Mutations in a minibinder against a putative competence-damage inducible protein

The starting design is a 90-residue minibinder that lays its third strand alongside a strand of its target, a putative competence-damage inducible protein from Actinomycetaceae. All structures and outcomes described here are computed predictions, and none comes from an experiment.

Target sequence: MARTDAVTHLPALIASLTERGRTIAVAESLTGGRVASAIVSVPGASACFQGGVVAYASEAKAVILGVSRARLEETGPVDGVVAEQMAAGVAKLFDADFAVATTGVAGPGSADGHEAGTVWIGIRTPQGTTSELFHFAGNRDEVRNAAVLEALGIIERASAK

Starting binder sequence: MKKVLKVKVEDSDGNEEEYEYEVEDDDESILEAVEEFAEKLEEKYGDEEIAEKILKIIKKYPDVLPITFIFPGKNGKRLRITFKLEDIEE

Binder residues Thr68 and Ile70 make backbone hydrogen bonds to the target's Leu133, His135 and Ala137, and the side chains of binder positions 67 to 71 rest against the same stretch. The binder's second helix and the loop after it reach the target loop from Gly113 to Glu115. Salt bridges join binder Glu10 to target Arg3, and binder Arg80 to target Glu150. Each mutant is made from the current lead, initially this design, and compared with it.

I67V, in the binder's third strand, is predicted to be deleterious. Ile67 rests against target Leu133, whereas the valine mutant cannot be placed on the target with confidence. Valine is one carbon smaller and may cover the leucine less well.

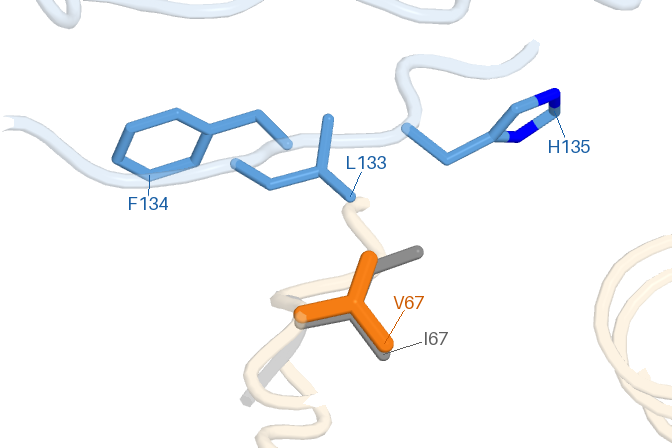
I67V beside target Leu133, Phe134 and His135, with the old side chain in gray, the new one in orange and target residues in blue. Throughout, dashed lines are the polar contacts of just the one model drawn; some don't hold up in repeat predictions, and the text doesn't count them.

F71Y, further along that strand, is predicted to be beneficial and becomes the current lead. Phe71 touches only target Ala137. Tyr71 keeps that contact, lies against target His135 and Phe136, and hydrogen bonds to His135. Binder Ile70 also gains contacts with target Phe134 and Glu150. The hydroxyl probably helps by adding a polar interaction while preserving the aromatic ring.

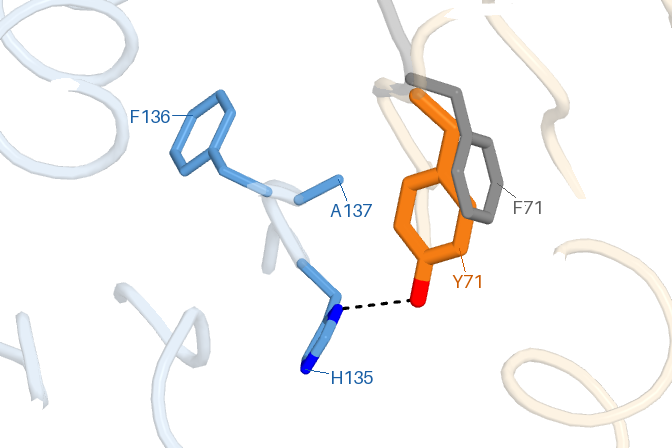
F71Y with target His135, Phe136 and Ala137.

The I70F mutant is far inferior by the score. In the current lead, Ile70 fits against target Phe134, Phe136 and Glu150 while its backbone pairs with His135 and Ala137. Phenylalanine leaves no reliable binding mode, perhaps because its ring is too bulky to let the strands meet.

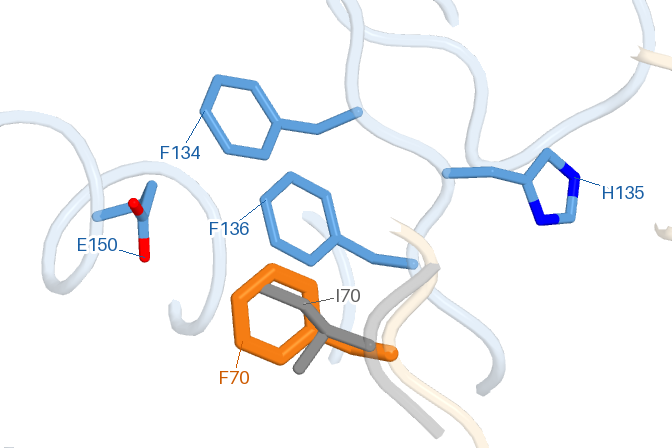
I70F among target Phe134, His135, Phe136 and Glu150.

I67V, now made alongside Tyr71, is expected to give a weaker binder. Here valine still touches target Leu133, as isoleucine does. The partner is the same, so the cost may lie in how much nonpolar surface the smaller side chain buries.

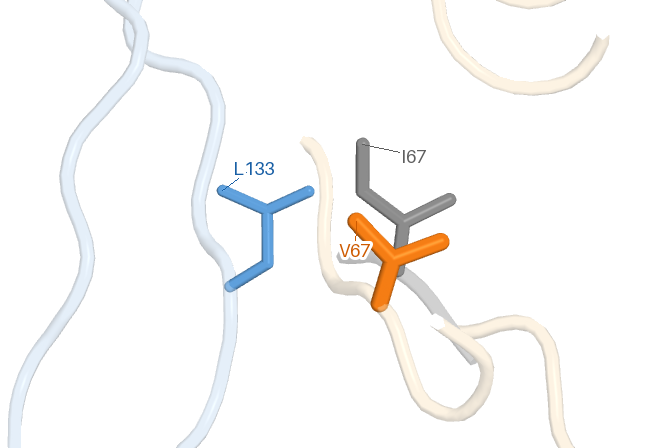
I67V next to target Leu133.

F69Y, in the middle of the pairing strand, is predicted to be strongly deleterious. Phe69 lies against target His135, but with tyrosine the binder's placement becomes uncertain. The added hydroxyl may lack room or a hydrogen-bonding partner here, unlike at binder position 71.

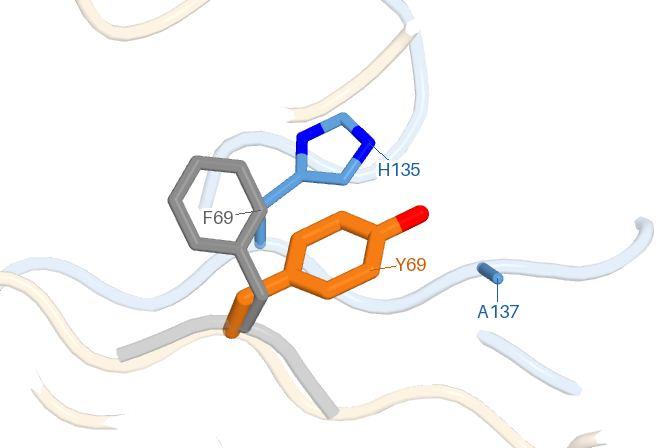
F69Y with target His135 and Ala137.

The I67Y mutant is expected to be a much weaker binder. It replaces the isoleucine resting on target Leu133 with a large, rigid ring, and no dependable arrangement of the complex emerges. Taken with valine, this suggests a narrow size preference.

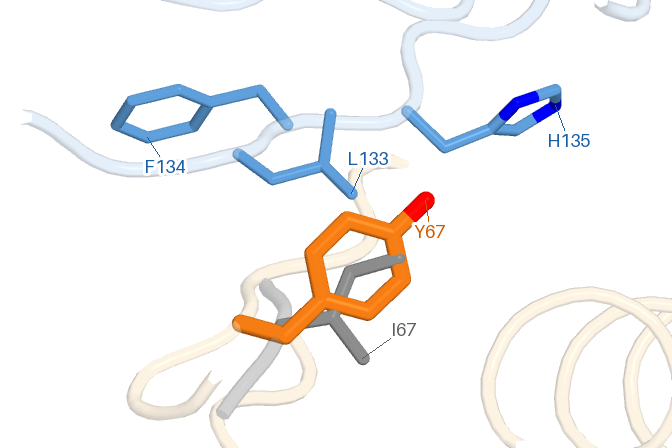
I67Y near target Leu133, Phe134 and His135.

E42L, in the binder's first helix, is predicted to be neutral and is not kept. Neither glutamate nor leucine makes a persistent contact with the target, which probably explains why removing the charge matters little.

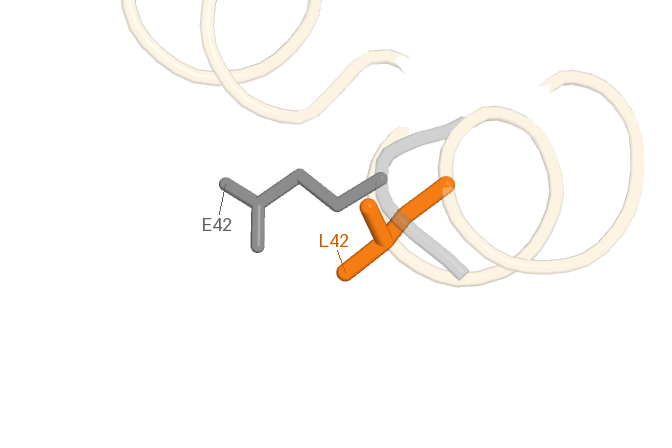
E42L, with no target residue near enough to show.

P66K, in the binder's third strand, is far superior by the score and joins F71Y in the current lead. Pro66 only grazes target Leu133, whereas Lys66 forms a salt bridge with target Glu132. Elsewhere, binder Tyr61 gains contact with target Leu133, and binder Ile70 loses its contacts with target Phe134 and Glu150. The new charge pair is a likely source of the gain, although removing proline, which generally suits strands poorly, could also contribute.

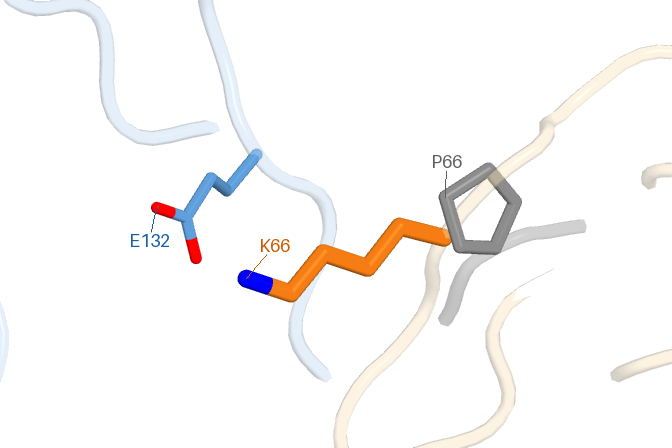
P66K and target Glu132.

F69Q is expected to make a much weaker binder. The ring that lies against target His135 gives way to a flexible polar amide, and the complex is no longer modelled with confidence. Glutamine presumably cannot supply the same broad packing surface.

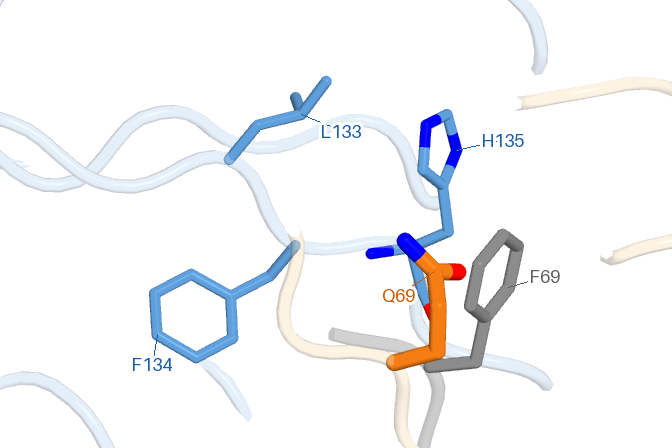
F69Q alongside target Leu133, Phe134 and His135.

E18Y, in the binder's second strand, is about level with the current lead by the score and is not carried forward. Neither side chain engages the target consistently. Binder Lys53 and Pro72 pick up contacts with target His135 and Ala137, respectively, without evident benefit.

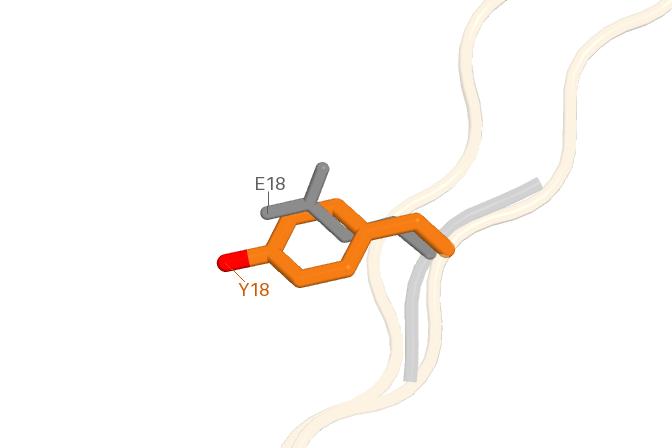
E18Y, with no target residue within drawing range.

I67Q is predicted to be strongly deleterious. Glutamine keeps the contact with target Leu133 and both touches and hydrogen bonds to target His135. Binder Tyr61 and Pro72 gain contacts with target His135 and Ala137, respectively, and the backbone of binder Lys66 pairs with target Leu133. However, Lys66 loses its salt bridge to target Glu132, and binder Val64 leaves target Trp120 and Leu133. These losses, and the cost of putting a polar group against leucine, plausibly outweigh the new hydrogen bonds.

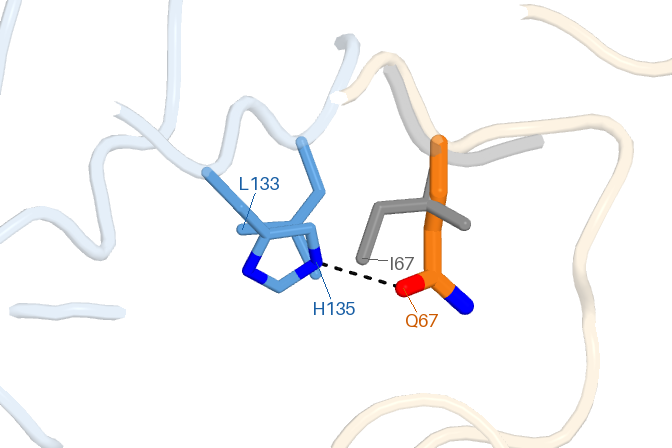
I67Q with target Leu133 and His135.

I88K, in a loop near the binder's C terminus, is predicted to be neutral, so the current lead stands. The position has no lasting contact with the target as either isoleucine or lysine.

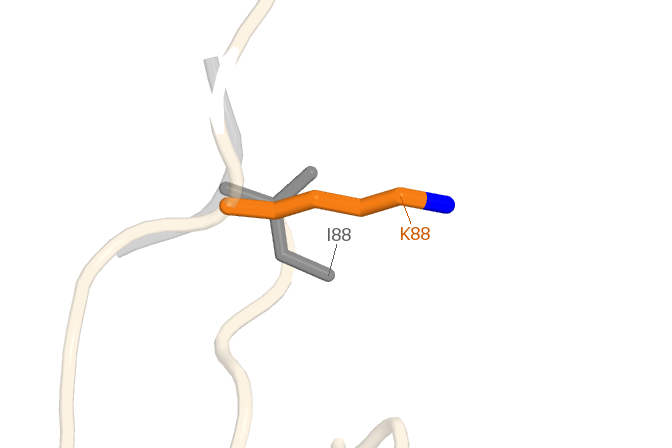
I88K, with no target residue close enough to appear.

The K66N mutant is far inferior by the score. Short, uncharged asparagine gives up the salt bridge to target Glu132 and merely brushes target Leu133. This suggests that lysine offers more than the absence of proline.

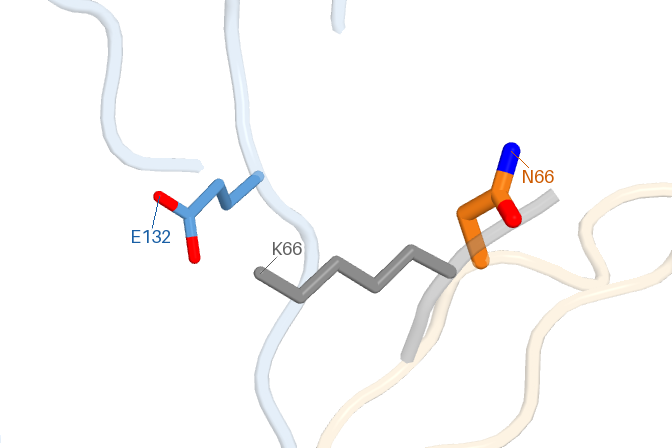
K66N near target Glu132.

R78K, in the binder's fourth strand, is predicted to be neutral and is not adopted. Arg78 touches target Arg3 in the current lead, while lysine finds no regular partner. That contact between two positively charged residues apparently contributes little.

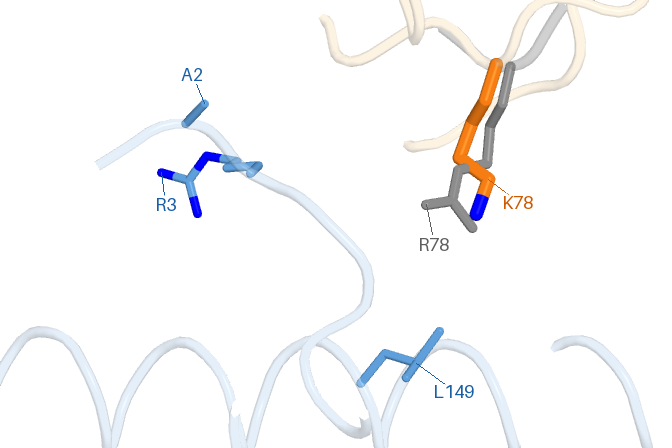
R78K with target Ala2, Arg3 and Leu149.

With I67E, the design is expected to be a much weaker binder. Isoleucine's contact with target Leu133 gives way to an uncertain placement of the binder. Burying a carboxylate against a nonpolar side chain is generally costly, and that may be the difficulty here.

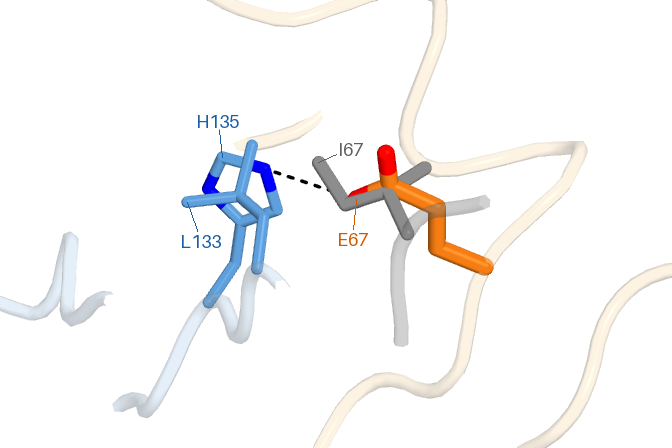
I67E beside target Leu133 and His135.

K66I is predicted to be highly deleterious. Isoleucine touches target Glu132 but cannot replace lysine's salt bridge to it. Binder Thr68 gains a hydrogen bond to that glutamate, and binder Lys53 gains a salt bridge to target Glu115 and a contact with target His135, yet these do not compensate. Since isoleucine suits strands well, the result again points to the value of the positive charge.

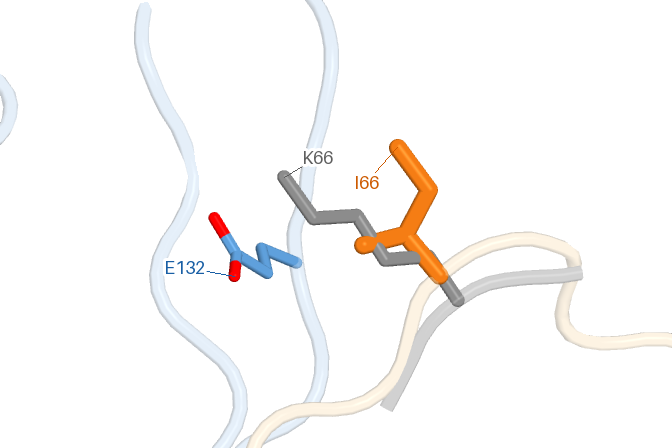
K66I next to target Glu132.

V64L, in the loop before the binder's third strand, is inferior by the score. Valine and leucine both sit against target Trp120 and Leu133, so the contacts do not explain the difference.

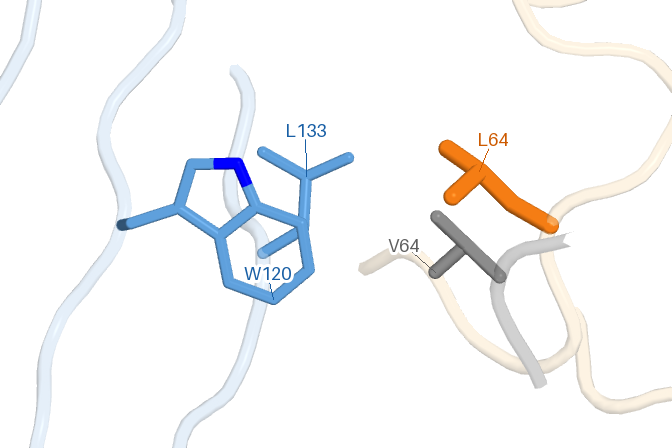
V64L with target Trp120 and Leu133.

The F69L mutant is expected to be a far weaker binder. Leucine only skims target His135, where phenylalanine lies against it. Nonpolar character alone seems insufficient without the reach and flat face of the ring.

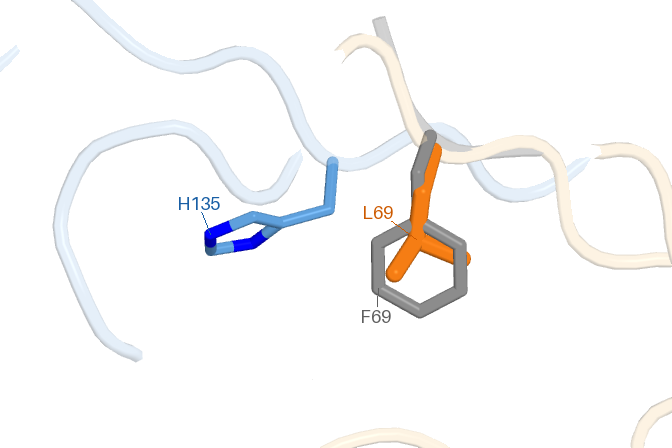
F69L beside target His135.

The best design overall carries P66K and F71Y. It is far superior to the starting design by the score, and its interface is predicted with confidence.

Final binder sequence: MKKVLKVKVEDSDGNEEEYEYEVEDDDESILEAVEEFAEKLEEKYGDEEIAEKILKIIKKYPDVLKITFIYPGKNGKRLRITFKLEDIEE

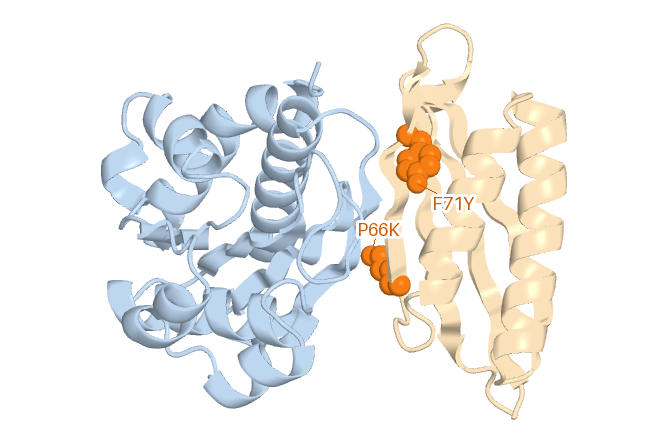
The final complex, with the target in pale blue, the binder in pale orange and the side chains changed by P66K and F71Y as orange spheres.

The predictions favor a binder that pairs a strand with the target segment from Leu133 to Ala137, through the backbones of binder Thr68 and Ile70. At one end of that strand they favor a positive side chain, Lys66, opposite target Glu132. At the other they favor an aromatic ring that can also hydrogen bond, Tyr71, against target His135 and Ala137. In between, the preferred binder residues are nonpolar and particular in shape: Ile67 on target Leu133, Phe69 on target His135 and Ile70 on target Phe136. In the adjoining binder loop, Val64 is preferred to leucine against target Trp120 and Leu133.

The mutations tried at binder positions 18, 42, 78 and 88 make little predicted difference. The changes to avoid in the binder, according to the predictions, are removing the charge at 66, placing a smaller, aromatic, polar or acidic residue at 67, removing or hydroxylating the ring at 69, and introducing a bulky ring at 70.